Engineer: The target is the protein component of ribonuclease P from Candidatus Kaiserbacteria. The site takes in its N-terminal strand, the helix that follows and a neighbouring sheet.

Target sequence: MTRDVRLKRADVAAFGRPSKRFHGALFSLSVAPLPPVRQWAYACIVSKRVAGKATHRNRIKRRCREAARRSLKEFPPQKPAALVFRAKEAAGEATFADIDADVRALVDKIARTGYNLSQ

Starting minibinder, 69 residues: MDWEDADDDVEAAVEFLIQIAQQASESGDGVYRFILEDDDGNSVEVVLDHSDSSIDSLRRALALLRRED

The predicted pose of the binder on its target:
């Protein structure tokens, strides 16, 4: 069955607008309301200031996404949430193990606190 | 102007919508059709499949919607 999801300009803009921020050593995590029907979703943003080469940015993004996927499966948020991980400059030189640890700590923090967003 | 330099809001929306479609497929909820509407009622429809072409179509549609008033 095909399900129609209608999105307006305001809905698209809401995906990138954080309502609360949490900080790790390598990433900041922004939490925003999620459109209905989702448990959680995530995006990983790596700017040119973090890594000048697109291939390097894509590697950081891939590792961030994999770490987020694994962490959210183990520690799902108490409420539906849209999660935006933004790499800090330190992430450009970080090992994949460090990325995994930082992302996991941020997700665990969200899961434990319930991110304190009202409906 | 190169859409590859699309801002972070568009890229975040793309990643979110891909994951929404993927979660629906994994849970057996079917296929999502995304209908992007401007304030005048004009709309563009995007069906995500696994092709790079459908993802690029979504990205372009979102970029235009975000920039158009």
């Amino acid at each position: 069955m095909t399900r129609d999801v209608r999105l307006k300009r305001a809905d698209v803009a809401a995906f990138g607008r954080p309502s609360k921020r949490f900080h790790g050593a390598l990433f900041s995590l922004s939490v925003a309301p999620l459109p209905p029907v989702r448990q959680w979703a995530y995006a990983c943003i790596v700017s040119k200031r973090v890594a000048g080469k697109a291939t390097h940015r894509n590697r950081i993004k891939r590792r961030c996404r994999e770490a987020a996927r694994r962490s959210l499966k183990e520690f799902p948020p108490q409420k539906p949430a849209a999660l935006v991980f933004r790499a800090k400059e330190a992430a450009g030189e970080a090992t994949f193990a460090d990325i995994d640890a930082d992302v996991r700590a941020l997700v665990d923090k969200i899961a434990r606190t319930g991110y304190n967003l009202s409906q | 102007m190169d859409w590859e330099d699309a801002d972070d809001d568009v890229e975040a929306a793309v990643e979110f919508l891909i994951q929404i479609a993927q979660q629906a497929s994994e849970s057996g909820d079917g296929v999502y059709r995304f209908i992007l509407e401007d304030d005048d009622g004009n709309s563009v429809e995007v069906v995500l499949d696994h092709s790079d072409s459908s993802i690029d179509s979504l990205r372009r549609a979102l970029a235009l919607l975000r920039r158009e008033d």

Analyst: The binder lays its first helix against that sheet and pairs its first strand with the target's N-terminal strand. All structures here are computed rather than measured, as is every verdict on whether a replacement strengthens, weakens or maintains binding.

Engineer: What does Asp5→Ser/Asp29→Gly do to the binder?

Analyst: This mutant scores level with the start, which stays. Ser5, in the first helix, loses a salt bridge to target Lys48, and Gly29, in a loop, gives up glancing contact with target Met1 and Arg3. Neither interaction appears essential.

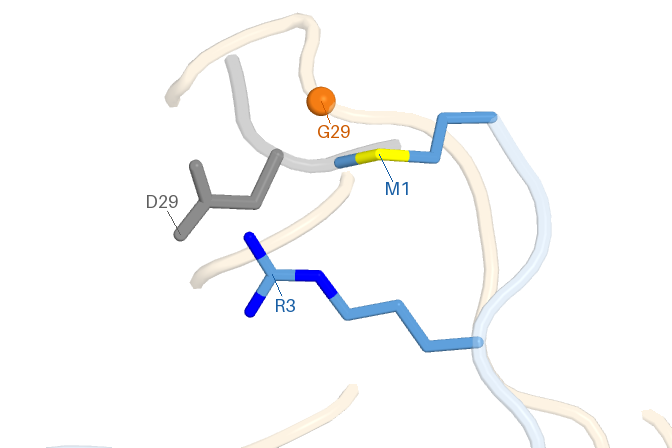
Asp29→Gly near target Met1 and Arg3, with the old side chain gray, the new residue orange and target residues blue. Here and below, any dashes link polar atoms that lie close in one sampled model; the text counts only contacts that most of the models share.

Engineer: And Asp29→Glu alone?

Analyst: The predicted effect is neutral, so it is not kept. The longer acid forms salt bridges with target Arg3 and Arg38, but binder Gln19 stops resting against target Tyr42, which may offset them.

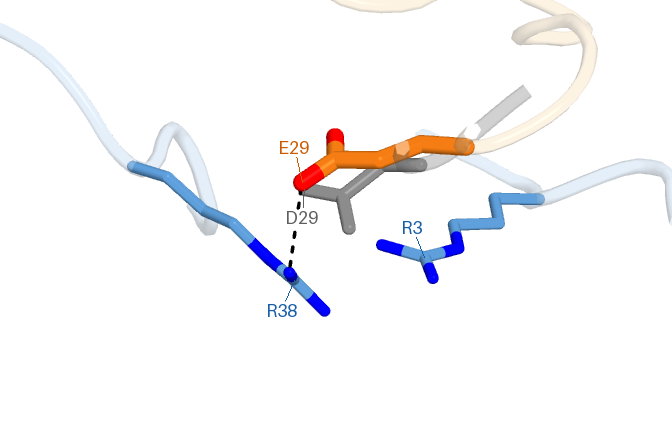
Asp29→Glu with target Arg3 and Arg38.

Engineer: What about Glu15→Val, in the first helix?

Analyst: It scores below the start. Glu15 touches target Ala43, hydrogen-bonds to the backbone of Cys44 and pairs with Arg65. The mutant cannot be placed reliably, but valine can make neither polar interaction, a likely cause.

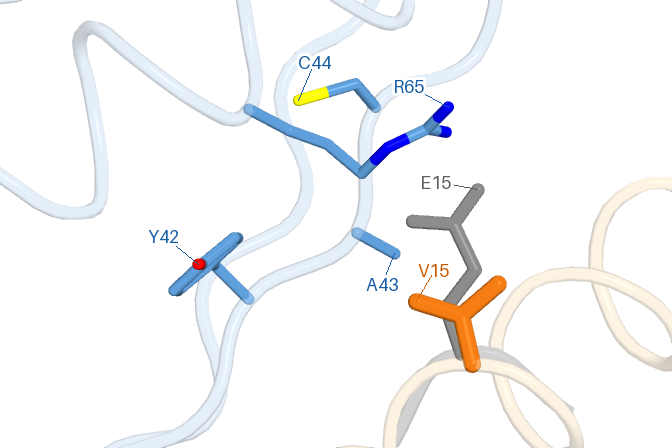
Glu15→Val laid onto the earlier pose, with target Tyr42, Ala43, Cys44 and Arg65.

Engineer: How does Ala24→His/Val31→Ala fare?

Analyst: It roughly ties with the start and is set aside. Binder Ala24, in the first helix, has no lasting contact, while strand residue Val31 bonds to target Met1 and Arg3 through its backbone, as alanine also could. The mutant's placement is uncertain, so that explanation is tentative.

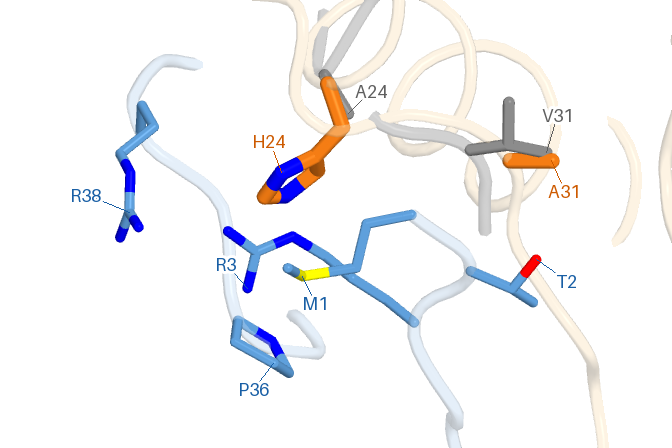
Ala24→His/Val31→Ala with target Met1, Arg3, Pro36 and Arg38.

Engineer: And Gln19→Leu, in the first helix?

Analyst: It comes out behind in the prediction. Gln19 lies against target Tyr42 and hydrogen-bonds to its backbone. No dependable structure emerges for the mutant, but leucine lacks the amide for that bond, which probably matters.

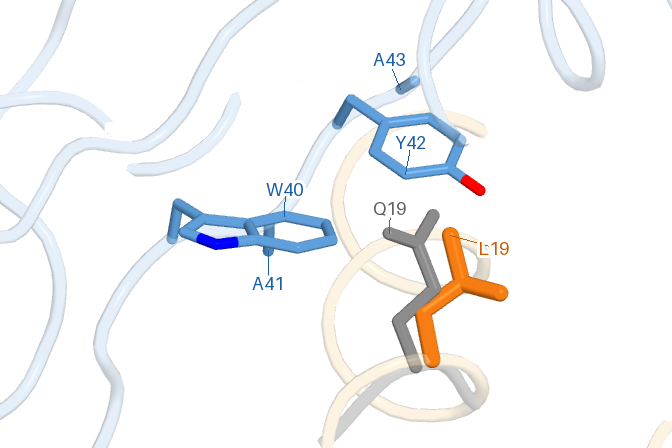
Gln19→Leu laid onto the earlier pose, with target Trp40 through Ala43.

Engineer: What happens with Phe16→Glu, in the same helix?

Analyst: The predicted effect is negative. Phe16 occupies a hydrophobic patch formed by target Phe15, Ala41, Tyr42, Ala43, Ala82, Leu83 and Val84. How the mutant sits is unclear, but burying a charge there would presumably be costly.

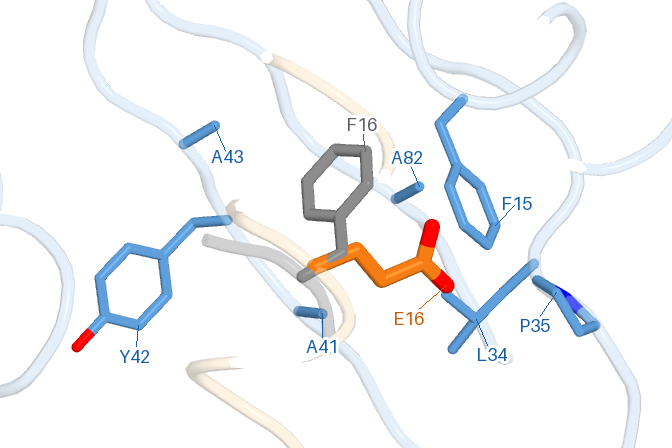
Phe16→Glu laid onto the earlier pose, with target Phe15, Ala41, Tyr42, Ala43 and Ala82.

Engineer: What of Asp9→Glu/Arg66→Glu?

Analyst: It scores about the same, so the start remains the best design so far. Glu9, in the first helix, only grazes target Gly16. In the second helix, Arg66 merely brushes target Arg9, whereas Glu66 hydrogen-bonds to it through the backbone and meets Val12. These additions bring no evident benefit.

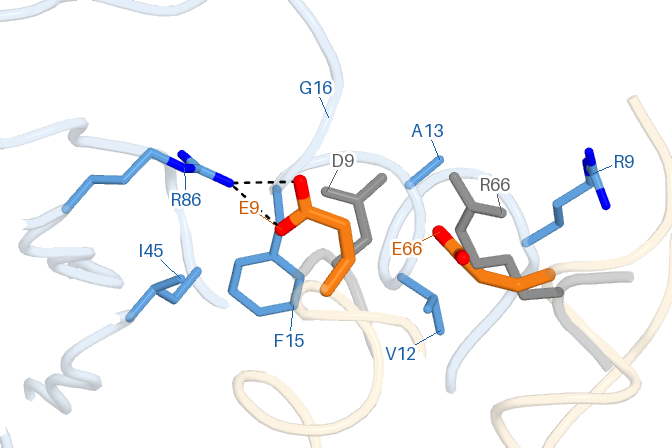
Asp9→Glu/Arg66→Glu with target Arg9, Val12, Gly16 and Arg86.

Engineer: And Asp8→Glu/Tyr32→Leu?

Analyst: This mutant scores above the start and becomes the best design so far. In the first helix, Glu8 retains contact with target Ile45 and reaches Arg86 for a salt bridge. On the strand, Tyr32 touches target Arg3 and Val5, while Leu32 keeps Val5. The acid's extra reach may help, but the replacements cannot be credited separately.

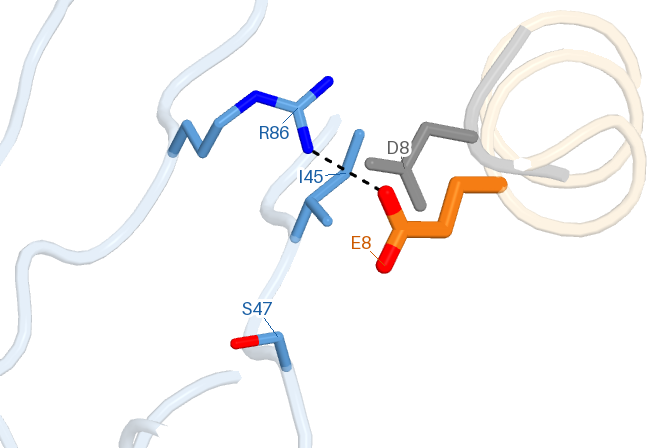
Asp8→Glu with target Ile45, Ser47 and Arg86.

Engineer: From there, what does Arg33→Tyr/Leu65→Tyr do?

Analyst: It falls far behind in the prediction, with no trustworthy placement. Strand residue Arg33 pairs its backbone with target Arg3 and Val5 and its charge with Asp4. Leu65, in the second helix, lies against target Arg9. Either the lost charge or the added bulk could be responsible.

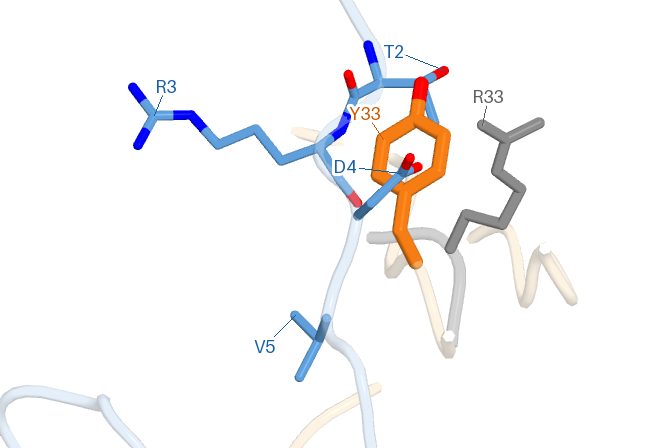
Arg33→Tyr laid onto the earlier pose, with target Thr2 through Val5.

Engineer: And Leu17→Ile/Leu65→Tyr?

Analyst: It scores below the best design so far. In that design, Leu17 of the first helix touches target Leu7, and Leu65 touches and hydrogen-bonds to target Arg9. A beta-branched side chain or a ring may fit less well, but the mutant's arrangement is unresolved and neither is isolated.

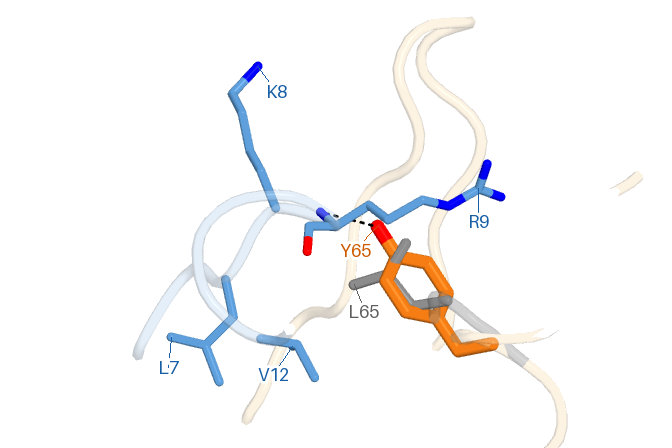
Leu65→Tyr with target Leu7, Lys8, Arg9 and Val12.

Engineer: What about Arg33→Leu by itself?

Analyst: The predicted effect is strongly negative. The mutant has no reliable placement, although leucine could in principle keep the backbone pairing. Like tyrosine, it cannot form the salt bridge to target Asp4, which suggests that this charge pair helps hold the strands together.

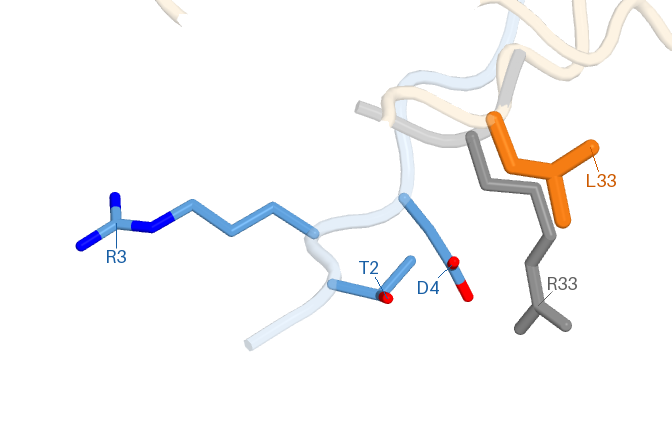
Arg33→Leu laid onto the earlier pose, with target Thr2, Arg3 and Asp4.

Engineer: How does Phe16→Ile fare?

Analyst: It comes out ahead in the prediction and is carried forward. Ile16 stays in the hydrophobic patch, keeping target Phe15, Ala41, Tyr42, Ala43 and Ala82 while trading Leu83 and Val84 for Leu34. Taken with the glutamate result, this suggests that the patch needs a nonpolar shape that fits, and can do without a ring.

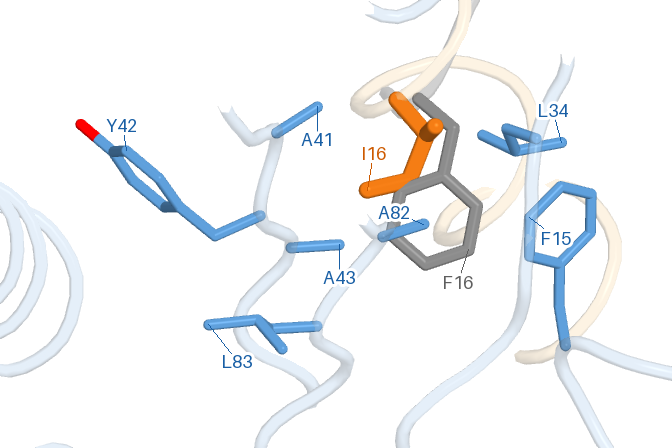
Phe16→Ile with target Phe15, Leu34, Ala41, Tyr42, Ala43 and Ala82.

Engineer: And Ile20→Leu/Ile35→Val?

Analyst: The prediction is essentially unchanged, and neither is kept. In the first helix, Leu20 still meets target Leu34 and Val37 but loses Pro36. On the strand, Val35 preserves isoleucine's contacts with target Asp4 and Arg6 and its backbone bonds to Val5 and Leu7. Similar side chains seem to do similar work here.

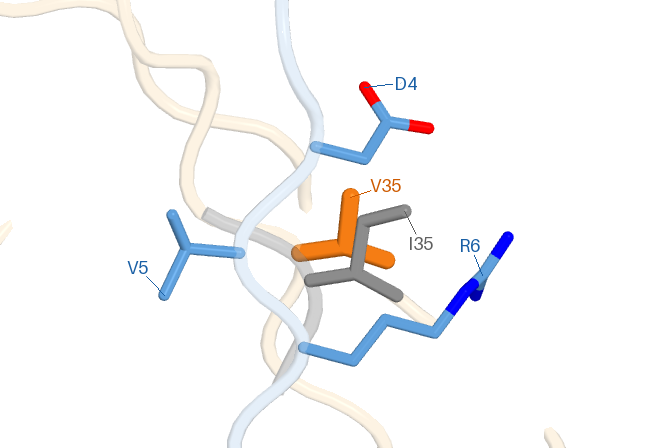
Ile35→Val with target Asp4, Val5 and Arg6.

Engineer: What does Ala13→Gly do, in the first helix?

Analyst: It scores far below the best design so far. Ala13 sets its methyl group against target Phe15. Glycine removes that group and tends to destabilize helices. Both could contribute, though the mutant's structure is too uncertain to tell.

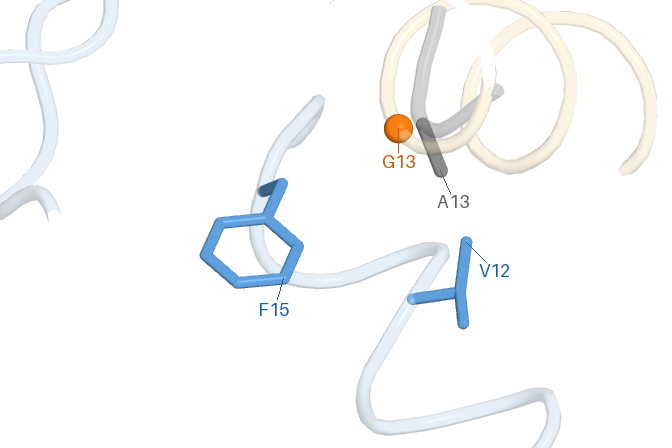
Ala13→Gly with target Val12 and Phe15.

Engineer: And Glu4→Tyr/Leu32→Tyr?

Analyst: This pair comes out behind in the prediction. Early in the first helix, Tyr4 loses glutamate's contact with target Lys48. Tyr32 adds target Val37 to Arg3 and Val5, both touched by Leu32 in the best design so far, but binder Asp29 loses a salt bridge to target Arg3. Either replacement could account for the decline.

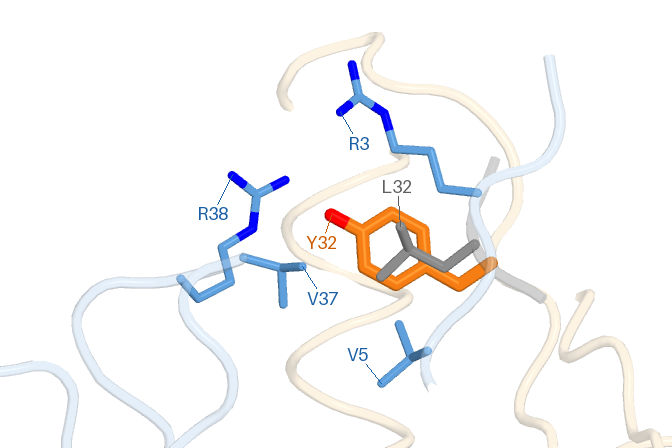
Leu32→Tyr with target Arg3, Val5, Val37 and Arg38.

Engineer: What about Gln19→Asn/Val31→Leu?

Analyst: The predicted effect is positive, and both are kept. Asn19 retains an amide and the hydrogen bond to the backbone of target Tyr42, while Leu31 retains the pairing with target Met1 and Arg3. These unchanged contacts do not explain the gain. Nearby, binder Ile20 now meets target Ala41, and binder Gln23 lies against target Arg38 and Trp40, so the helix may settle more snugly.

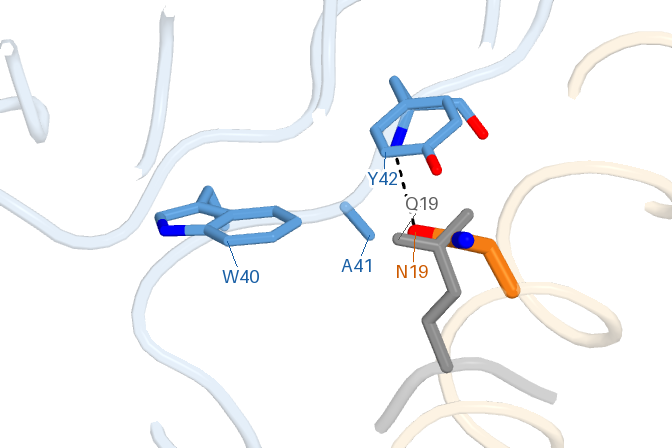
Gln19→Asn with target Trp40, Ala41 and Tyr42.

Engineer: And Arg66→Leu?

Analyst: It scores above the best design so far and takes its place. Arg66 sits near the like-charged target Arg17. Leu66 removes that repulsion, keeps the backbone bond to target Arg9 and the contact with Val12, and adds Ala13. Since the earlier mutant containing Glu66 also removes the positive charge yet only ties, nonpolar packing probably contributes.

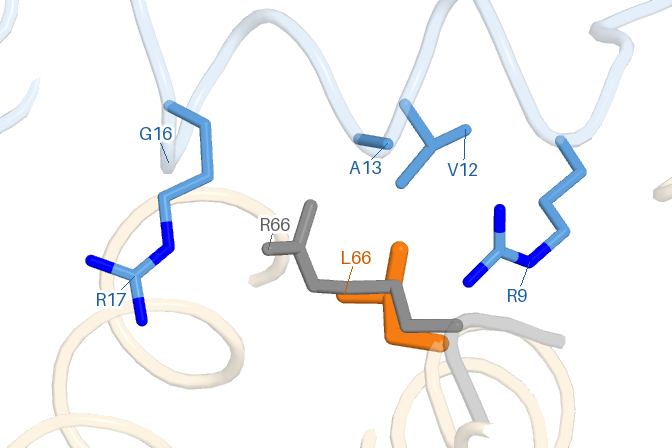
Arg66→Leu with target Arg9, Val12, Ala13 and Arg17.

Engineer: What happens with Asp9→Thr?

Analyst: It comes out even in the prediction, so Asp9 stays. Thr9 keeps contact with target Gly16 but gives up the salt bridges that aspartate now makes to Arg17 and Arg86. Those bridges apparently add little.

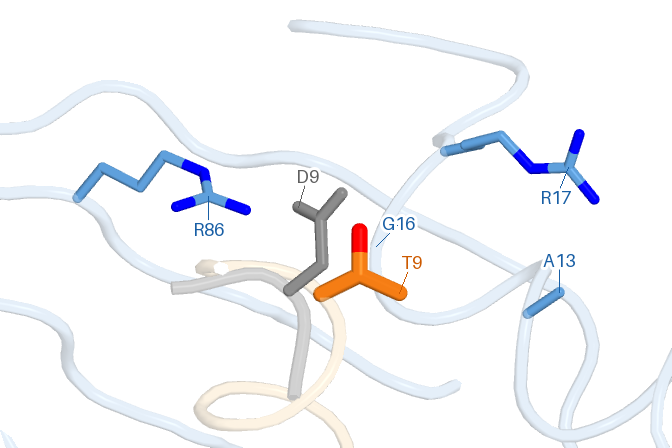
Asp9→Thr with target Gly16, Arg17 and Arg86.

Engineer: Which design is best overall?

Analyst: The one carrying Asp8→Glu/Phe16→Ile/Gln19→Asn/Val31→Leu/Tyr32→Leu/Arg66→Leu. It scores far above the start, and its interface is predicted with confidence.

Its sequence: MDWEDADEDVEAAVEILINIAQQASESGDGLLRFILEDDDGNSVEVVLDHSDSSIDSLRRALALLLRED

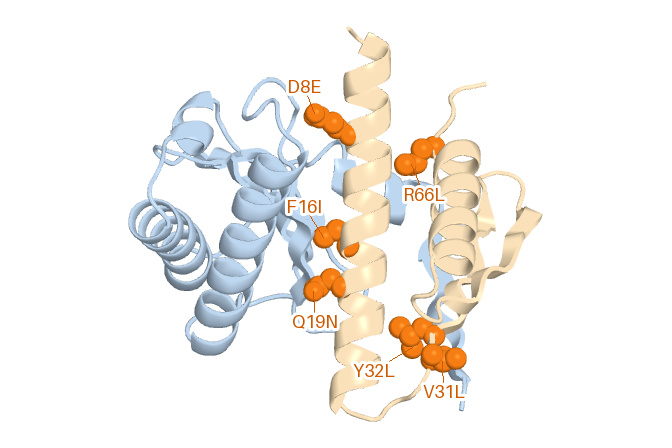
The whole final complex, with the target pale blue, the binder pale orange and side chains that differ from the start as orange spheres.

Engineer: So what does this target want from a binder?

Analyst: The predictions favor a first helix that combines nonpolar packing with well-placed polar groups. Binder Ile16 fills the hydrophobic patch, and binder Ala13 sits against target Phe15. Beside them, binder Glu15 engages target Arg65 and the Cys44 backbone, and an amide at binder position 19 bonds to the backbone of target Tyr42.

They also favor a binder strand, positions 31 to 37, paired with the target's N-terminus, with binder Arg33 opposite target Asp4. In the second helix, leucine at 66 suits target Val12 and Ala13. Binder Glu8, Leu31 and Leu32 belong to the best design, though each enters alongside another replacement.

The predictions argue against an acid at binder position 16, glycine at 13, and nonpolar replacements at 15, 19 or 33. Tyrosine at 4, 32 or 65 is suspect, but only from paired changes. Salt bridges from binder positions 5, 9 and 29 come and go with little predicted effect, so where a charge pair sits seems to matter more than simply adding one.